Fitting a minibinder to an Rrf2 family transcriptional regulator

How does a small protein grip a surface that mixes charged and polar side chains, exposed backbone and small hydrophobic patches? Every polar group it covers gives up water and needs something in return. We meet that problem on an Rrf2 family transcriptional regulator from Acanthopleuribacteraceae, paired with an 89-residue minibinder.

Here is the target: MLRLPKSVDYGILILLTLYEADQAETLSALQVARACGLPHQQVAKLLKLLQRRDAVESIRGPRGGYRLKADGAVLSLQQIYDMIEGPLALTECMSDEPCHCRVMENCRLQPYMVAVNQTIEHAFSGITLRQISEKKKPLPPFSDQIGMVV

Here is the starting binder: GKHHNEVIVREDKNGDTIVTIRAFDSKTGEYREVTIKLNEDEGSVADVEQTILDPIEDEKDQERAVEKVLEALELIAKGVKEVTITITN

Computed backbone of the complex, before any changes:
Amino acid sequence: MLRLPKSVDYGILILLTLYEADQAETLSALQVARACGLPHQQVAKLLKLLQRRDAVESIRGPRGGYRLKADGAVLSLQQIYDMIEGPLALTECMSDEPCHCRVMENCRLQPYMVAVNQTIEHAFSGITLRQISEKKKPLPPFSDQIGMVV
Amino acid sequence: GKHHNEVIVREDKNGDTIVTIRAFDSKTGEYREVTIKLNEDEGSVADVEQTILDPIEDEKDQERAVEKVLEALELIAKGVKEVTITITN
């Protein structure tokens, strides 16, 4: 079944929460968790990861908290996915890790799965935090975004 | 149930906010104490949150502790000298 990992879903919601907060305001991990309806401990863990990836900053002092970095509004879903899970890889053979696929050398599917993987990466790269926050329309149907290329 | 965790939030003589967390560690059977200084150069509220999450296993108790610390930080900013928070369990 194809689905976003929960960590990616949560990361997107956390970053949206920070994007929609007042630019001068910082939020604790608890405040973010309550605003987006997610478990506090998971939000704290993900905020630390996103800070290490330079998507958010932690402001020091007793009035500090987390804040989206200045370029955060143009973060794409592909960039967020990559920060949390690494590059999208629909099959084992497209990942950076050693592949255990027994049909690797003669795989008739690989060229088509690479094309599907690239199509999804392209779609994710076109969607930003700003667009999600500001858009009221659903995305176009998937078929309208993809040409037939063999 | 019979363990008392304590968080003390106070202002030191230099005007820095000091958070001291004393919590029972069930794995060692001992109380552990951590002190975090919050100023422009050192610690953040994020460090306090991470420190509270480790020894408190119950999520509701974790949230209550963090909420009370945030409230205490506001009181210190308004001139209260020290706030003590006790969390049983």
């Amino acid at each position: 079944m194809l689905r976003l990992p929960k960590s990616v879903d949560y990361g997107i919601l956390i970053l949206l929460t920070l994007y929609e907060a007042d630019q001068a305001e910082t939020l604790s991990a608890l405040q973010v968790a309550r605003a987006c309806g997610l478990p506090h401990q998971q939000v704290a863990k993900l905020l630390k990861l996103l800070q290490r990836r330079d998507a958010v900053e932690s402001i020091r002092g007793p009035r500090g908290g987390y804040r989206l970095k200045a370029d955060g509004a143009v973060l794409s879903l592909q960039q967020i996915y990559d920060m949390i899970e690494g590059p999208l890889a629909l099959t084992e053979c497209m990942s950076d890790e050693p592949c255990h696929c027994r049909v690797m050398e003669n795989c008739r599917l690989q060229p088509y799965m690479v094309a599907v993987n690239q199509t999804i990466e392209h779609a994710f790269s076109g969607i930003t935090l700003r667009q999600i926050s500001e858009k009221k329309k659903p995305l176009p149907p998937f078929s309208d975004q993809i040409g037939m290329v063999v | 149930g019979k363990h008392h965790n304590e968080v003390i939030v106070r202002e030191d003589k230099n005007g820095d906010t000091i958070v001291t967390i004393r919590a029972f560690d069930s794995k060692t059977g001992e109380y552990r104490e951590v002190t975090i200084k919050l100023n422009e150069d050192e610690g953040s509220v994020a460090d306090v949150e991470q420190t509270i999450l480790d020894p408190i296993e119950d999520e509701k108790d974790q949230e209550r502790a963090v909420e009370k610390v945030l409230e205490a930080l506001e009181l210190i900013a308004k001139g209260v000298k020290e706030v003590t928070i006790t969390i049983t369990n």

All the structures and binding effects I describe are predicted by computation, and none is measured. Each step modifies the best design so far, which I call the parent sequence.

We begin with Glu63→His in the binder's second helix, where glutamate rests against the target's Leu30 and His40. The variant is predicted to bind worse. It has no reliable bound model, so I can only suggest that a ring fits here less well than a flexible acid. We keep glutamate.

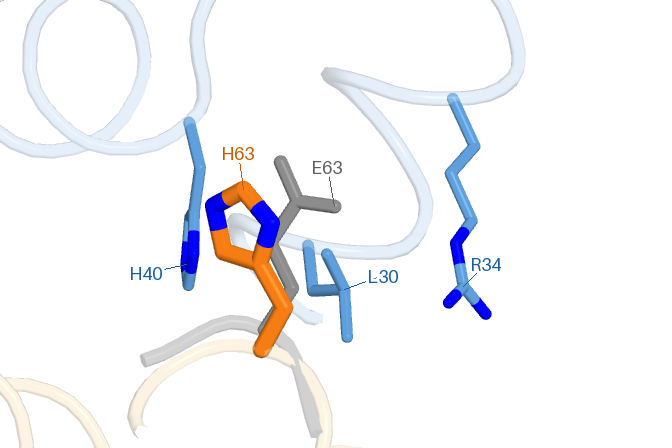
Glu63→His beside target Leu30, Arg34 and His40, with the old side chain gray, the new one orange and target residues blue. Each close-up shows one of several predicted models, with close polar atoms joined by dashes; only those that persist from model to model count as bonds in the text.

Next is Leu70→Lys, replacing a leucine that touches target Ser28. The predicted hold on the target is far looser, and leucine stays. The variant's placement is uncertain, but a charge may be costly where a hydrocarbon sat against the target.

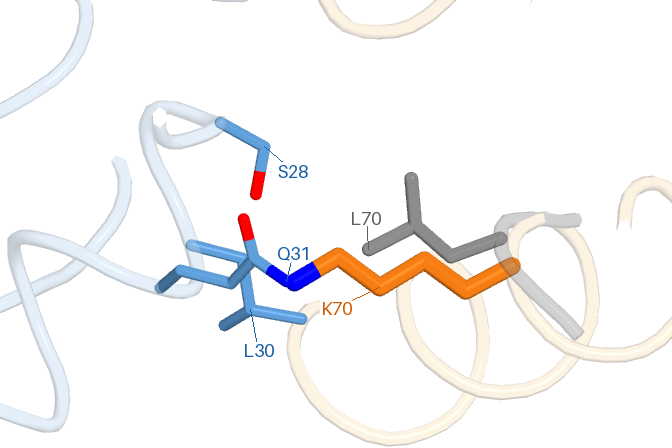
Leu70→Lys, overlaid on the parent's pose, with target Ser28, Leu30 and Gln31.

In the binder's first helix, Val45 lies against target Pro62 and Gly64. For Val45→His, predicted binding is sharply down, so we retain valine. No dependable pose emerges; perhaps histidine is too bulky or polar beside that target loop.

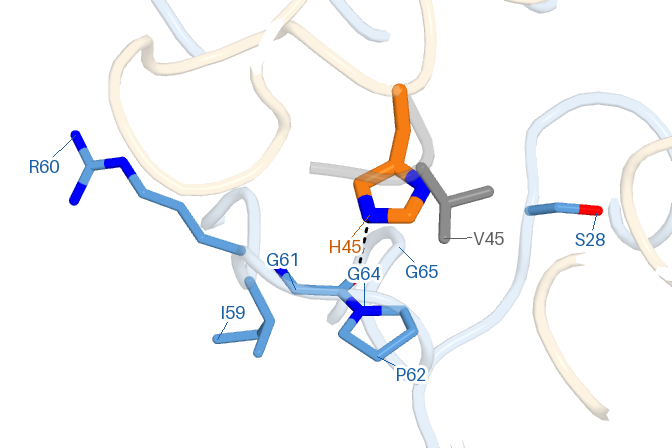
Val45→His with target Ser28 and the stretch around Gly61, Pro62 and Gly64.

Glu42→Lys reverses the charge of a binder loop residue whose backbone hydrogen-bonds to target Arg60. The variant is expected to bind about as strongly as the parent sequence, which we keep. Lysine only grazes target Arg60 and Gly61, and binder Leu53 loses contact with target His40. The charge at position 42 seems to matter little.

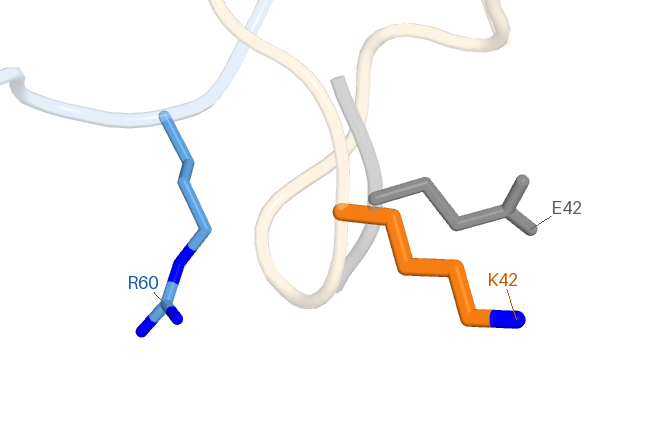
Glu42→Lys beside target Arg60.

Now we pair Leu38→Phe with Asp41→Leu. The binder's Leu38 sits against target Gly61 and Pro62, while its Asp41 makes a backbone hydrogen bond to target Arg60. This variant is predicted to bind far worse, and both substitutions are dropped. Crowding is plausible, but without a trustworthy structure or separate variants we cannot blame either one.

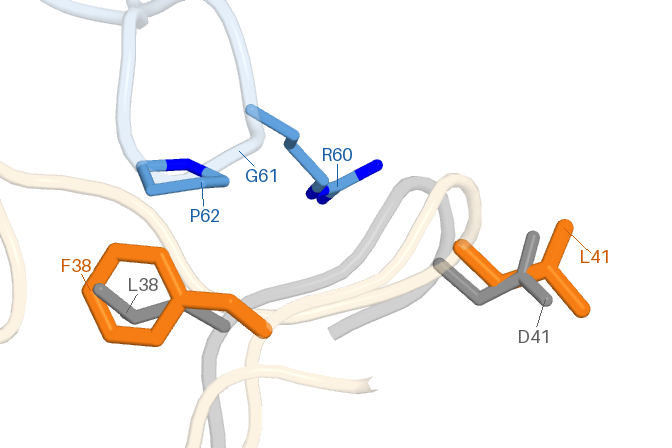
Leu38→Phe and Asp41→Leu with target Arg60, Gly61 and Pro62.

Leu53→Ala shortens a first-helix side chain that touches target His40. The modelled hold becomes much looser, so the parent sequence stands. The bound arrangement is unresolved, though a methyl group probably leaves too much space unfilled.

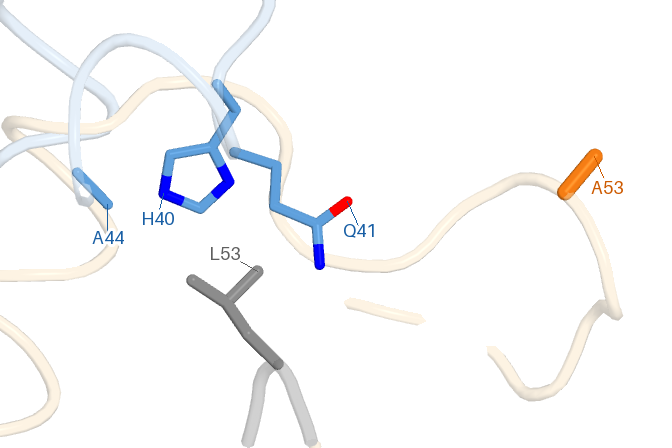
Leu53→Ala, overlaid on the parent's pose, with target His40, Gln41 and Ala44.

Binder Glu49 lies against target Ser28 and Ala29 and hydrogen-bonds to the backbone of target Ala29 and Leu30. With Glu49→Ile, computed binding falls steeply, and we keep glutamate. There is no firm pose to inspect, but isoleucine's side chain cannot accept hydrogen bonds, which likely leaves that backbone without a partner.

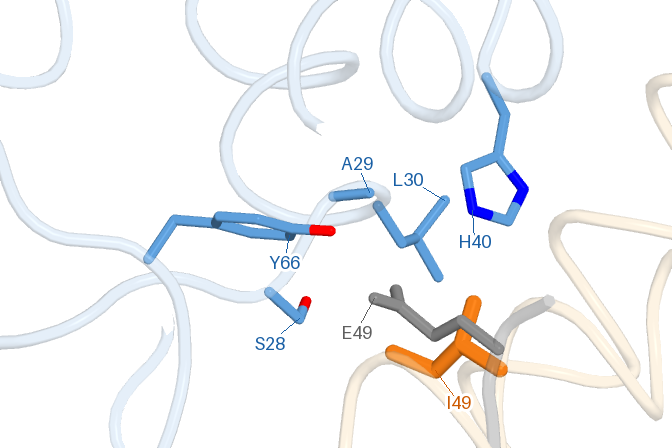
Glu49→Ile, overlaid on the parent's pose, with target Ser28, Ala29, Leu30, His40 and Tyr66.

Ser44→Tyr replaces a binder loop serine that hydrogen-bonds to target Ser58. The variant is expected to bind far less strongly than the parent sequence and is set aside. It cannot be placed reliably; presumably tyrosine's large ring carries the hydroxyl too far out to do the same job.

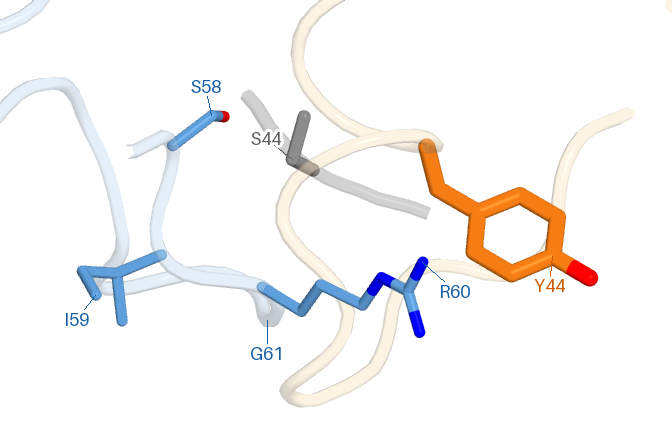
Ser44→Tyr, overlaid on the parent's pose, with target Ser58, Ile59, Arg60 and Gly61.

With Leu70→Phe we return to the leucine against target Ser28. This variant is predicted to bind worse, again with uncertain geometry, and leucine remains. The loss is smaller than with lysine, suggesting that hydrophobic character helps here but shape matters too.

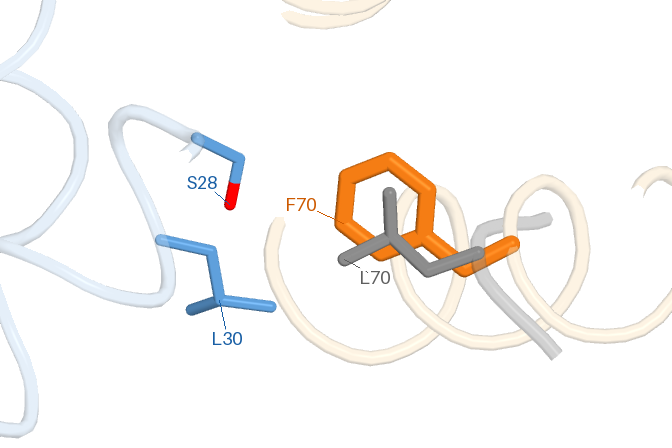
Leu70→Phe with target Ser28 and Leu30.

The next step is Leu53→Phe, at the leucine touching target His40. The predicted hold is tighter, and this becomes the parent sequence. The ring reaches target His40, Gln41 and Ala44. Meanwhile binder Val45 leaves target Pro62 and Gly64, and binder Gln50 loses its hydrogen bond to the backbone of target Ala44. Taken with the alanine result, this suggests that covering more of the target helix is worth those losses.

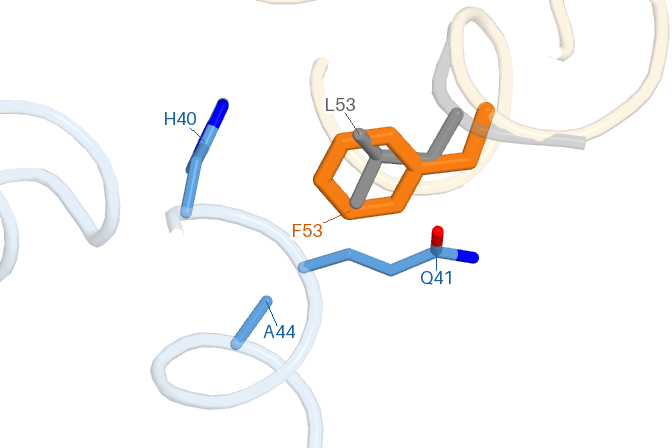
Leu53→Phe with target His40, Gln41 and Ala44.

Binder Gln50 now only brushes target Lys48. For Gln50→Phe, computed binding is up, and we carry it forward. The new ring lies against target Ala44, Lys45 and Lys48. Lysine is charged at its tip but has a long hydrocarbon stem, so these residues probably offer a nonpolar bed for the ring.

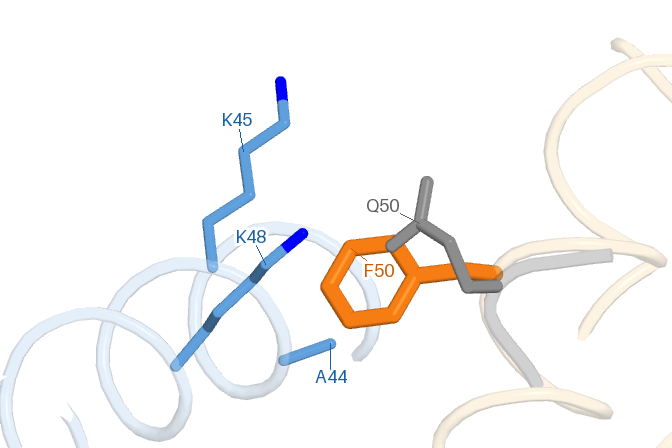
Gln50→Phe with target Ala44, Lys45 and Lys48.

Glu40→Pro and Glu63→Ala arrive together. The first glutamate grazes target Arg60, and the second rests on target Leu30 and His40. The variant is expected to bind much less strongly than the parent sequence, so neither is kept. No convincing complex emerges. Proline may distort the binder's loop, alanine may remove useful packing, or both.

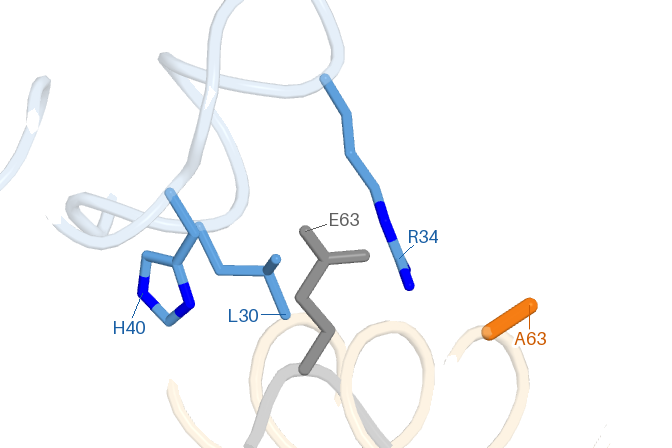
Glu63→Ala, overlaid on the parent's pose, with target Leu30, Arg34 and His40.

Another pair is Glu40→Asp and Pro55→Met. That glutamate still skims target Arg60, while the proline, in the binder's first helix, has no lasting target contact. The variant is predicted to bind better, and both join the parent sequence. Aspartate remains marginal at target Arg60 and methionine finds no steady partner, but binder Leu73 now meets target Pro62. Replacing proline might relax the helix, although the local contacts do not explain the gain and neither substitution can take sole credit.

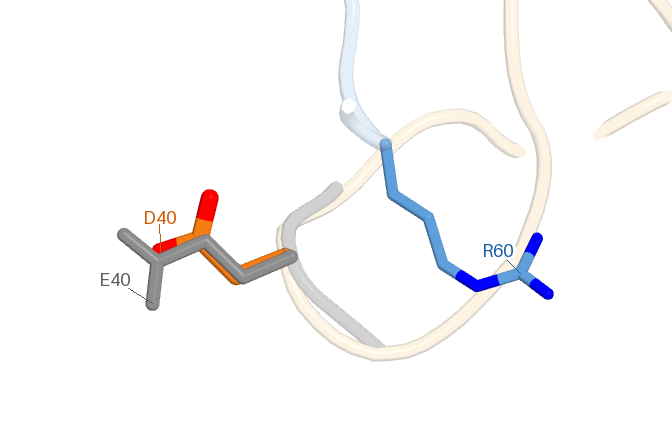
Glu40→Asp beside target Arg60.

Lys27→Glu reverses a charge in a binder loop with no persistent target contact. The modelled hold is neither appreciably tighter nor looser, so lysine stays. Glutamate makes no steady contact either, consistent with a position outside the interface.

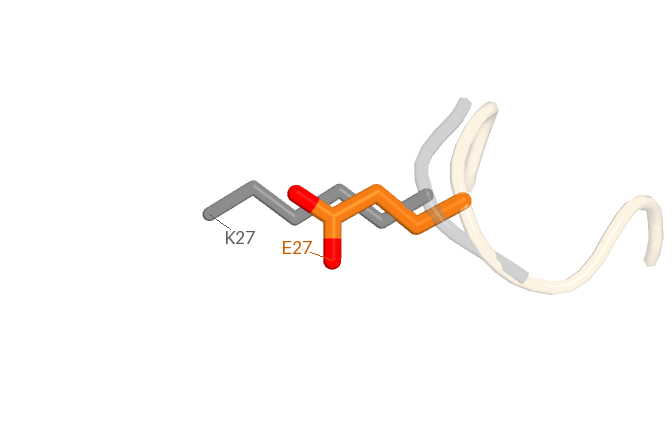
Lys27→Glu, with no target residue near enough to draw.

Glu63→Leu and Val66→Thr alter two binder residues that both lie against target Leu30 and His40. Predicted binding is far down, and we discard the pair. Lacking a reliable pose, I can only infer that removing the acid, adding a hydroxyl, or both upset this shared patch.

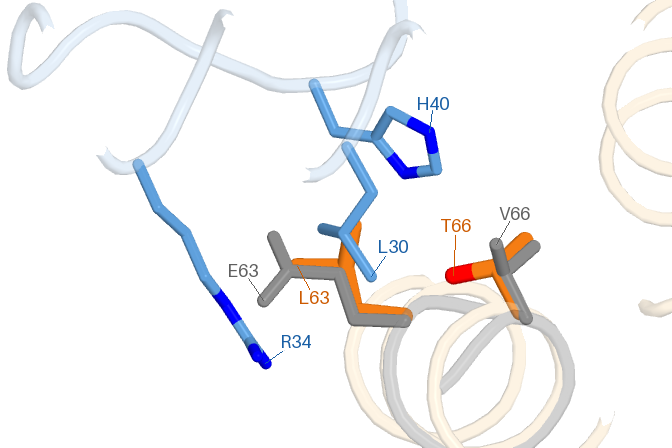
Glu63→Leu and Val66→Thr, overlaid on the parent's pose, with target Leu30, Arg34 and His40.

Phe50→Leu replaces the ring lying across target Ala44, Lys45 and Lys48. The variant is expected to bind far less strongly than the parent sequence, so phenylalanine remains. Leucine scarcely reaches target Lys48, and a hydrogen bond from binder Gln62 to target Gln41 disappears. Since glutamine also falls short here, the ring's reach and broad face seem to matter beyond hydrophobicity alone.

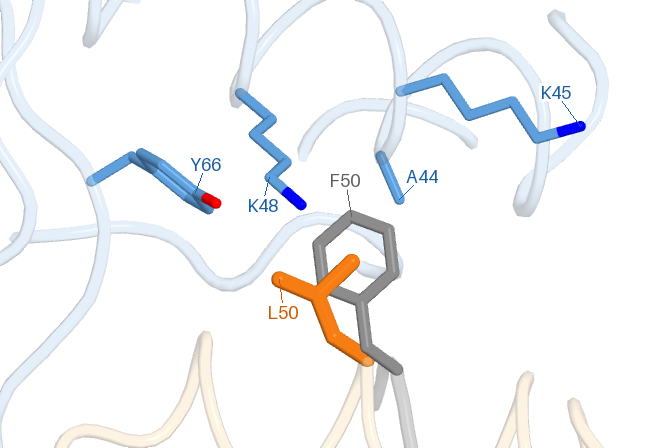
Phe50→Leu with target Ala44, Lys45, Lys48 and Tyr66.

The best design overall therefore carries Glu40→Asp, Gln50→Phe, Leu53→Phe and Pro55→Met. It is predicted to bind far better than the starting binder, with a confidently modelled interface.

Here is its sequence: GKHHNEVIVREDKNGDTIVTIRAFDSKTGEYREVTIKLNDDEGSVADVEFTIFDMIEDEKDQERAVEKVLEALELIAKGVKEVTITITN

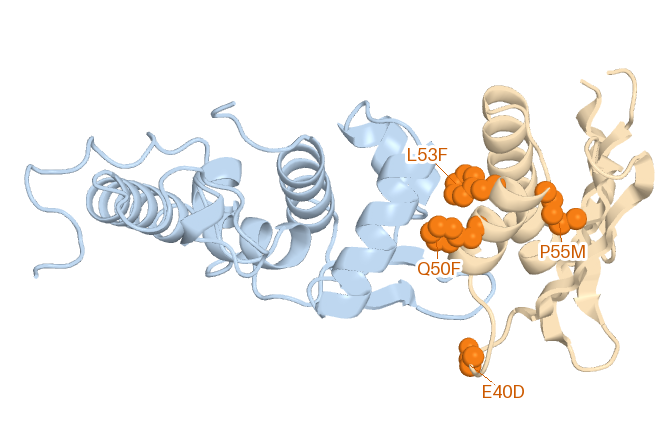
The whole final complex, with the target pale blue, the binder pale orange and side chains that differ from the start as orange spheres.

So what does this target want? The predictions favor aromatic rings at binder positions 50 and 53, covering the target helix from His40 to Lys48, with binder Gln62 hydrogen-bonding to target Gln41. They favor glutamate at binder position 49, which in the final model hydrogen-bonds to target His40 and the backbone of target Ala29 and Leu30.

Along the binder's second helix, they favor keeping Glu63 and Val66 against target Leu30 and His40, and leucine at 70 against target Ser28 and Gln31. Binder Glu67 forms a salt bridge with target Arg34, though no step tests it. The target's Gly61 makes backbone hydrogen bonds with binder Asn39 and Gly43, its Pro62 meets binder Thr17, Leu38 and Leu73, and its Tyr66 meets binder Ala46.

On the binder, the predictions argue against smaller side chains at 50 and 53, isoleucine at 49, histidine at 63, and lysine or phenylalanine at 70. They also disfavor bulky rings at 44 and 45, at least in the starting design. They favor broad rings over the target helix, compact residues beside its glycine-rich loop, and hydrogen-bond partners for its exposed backbone.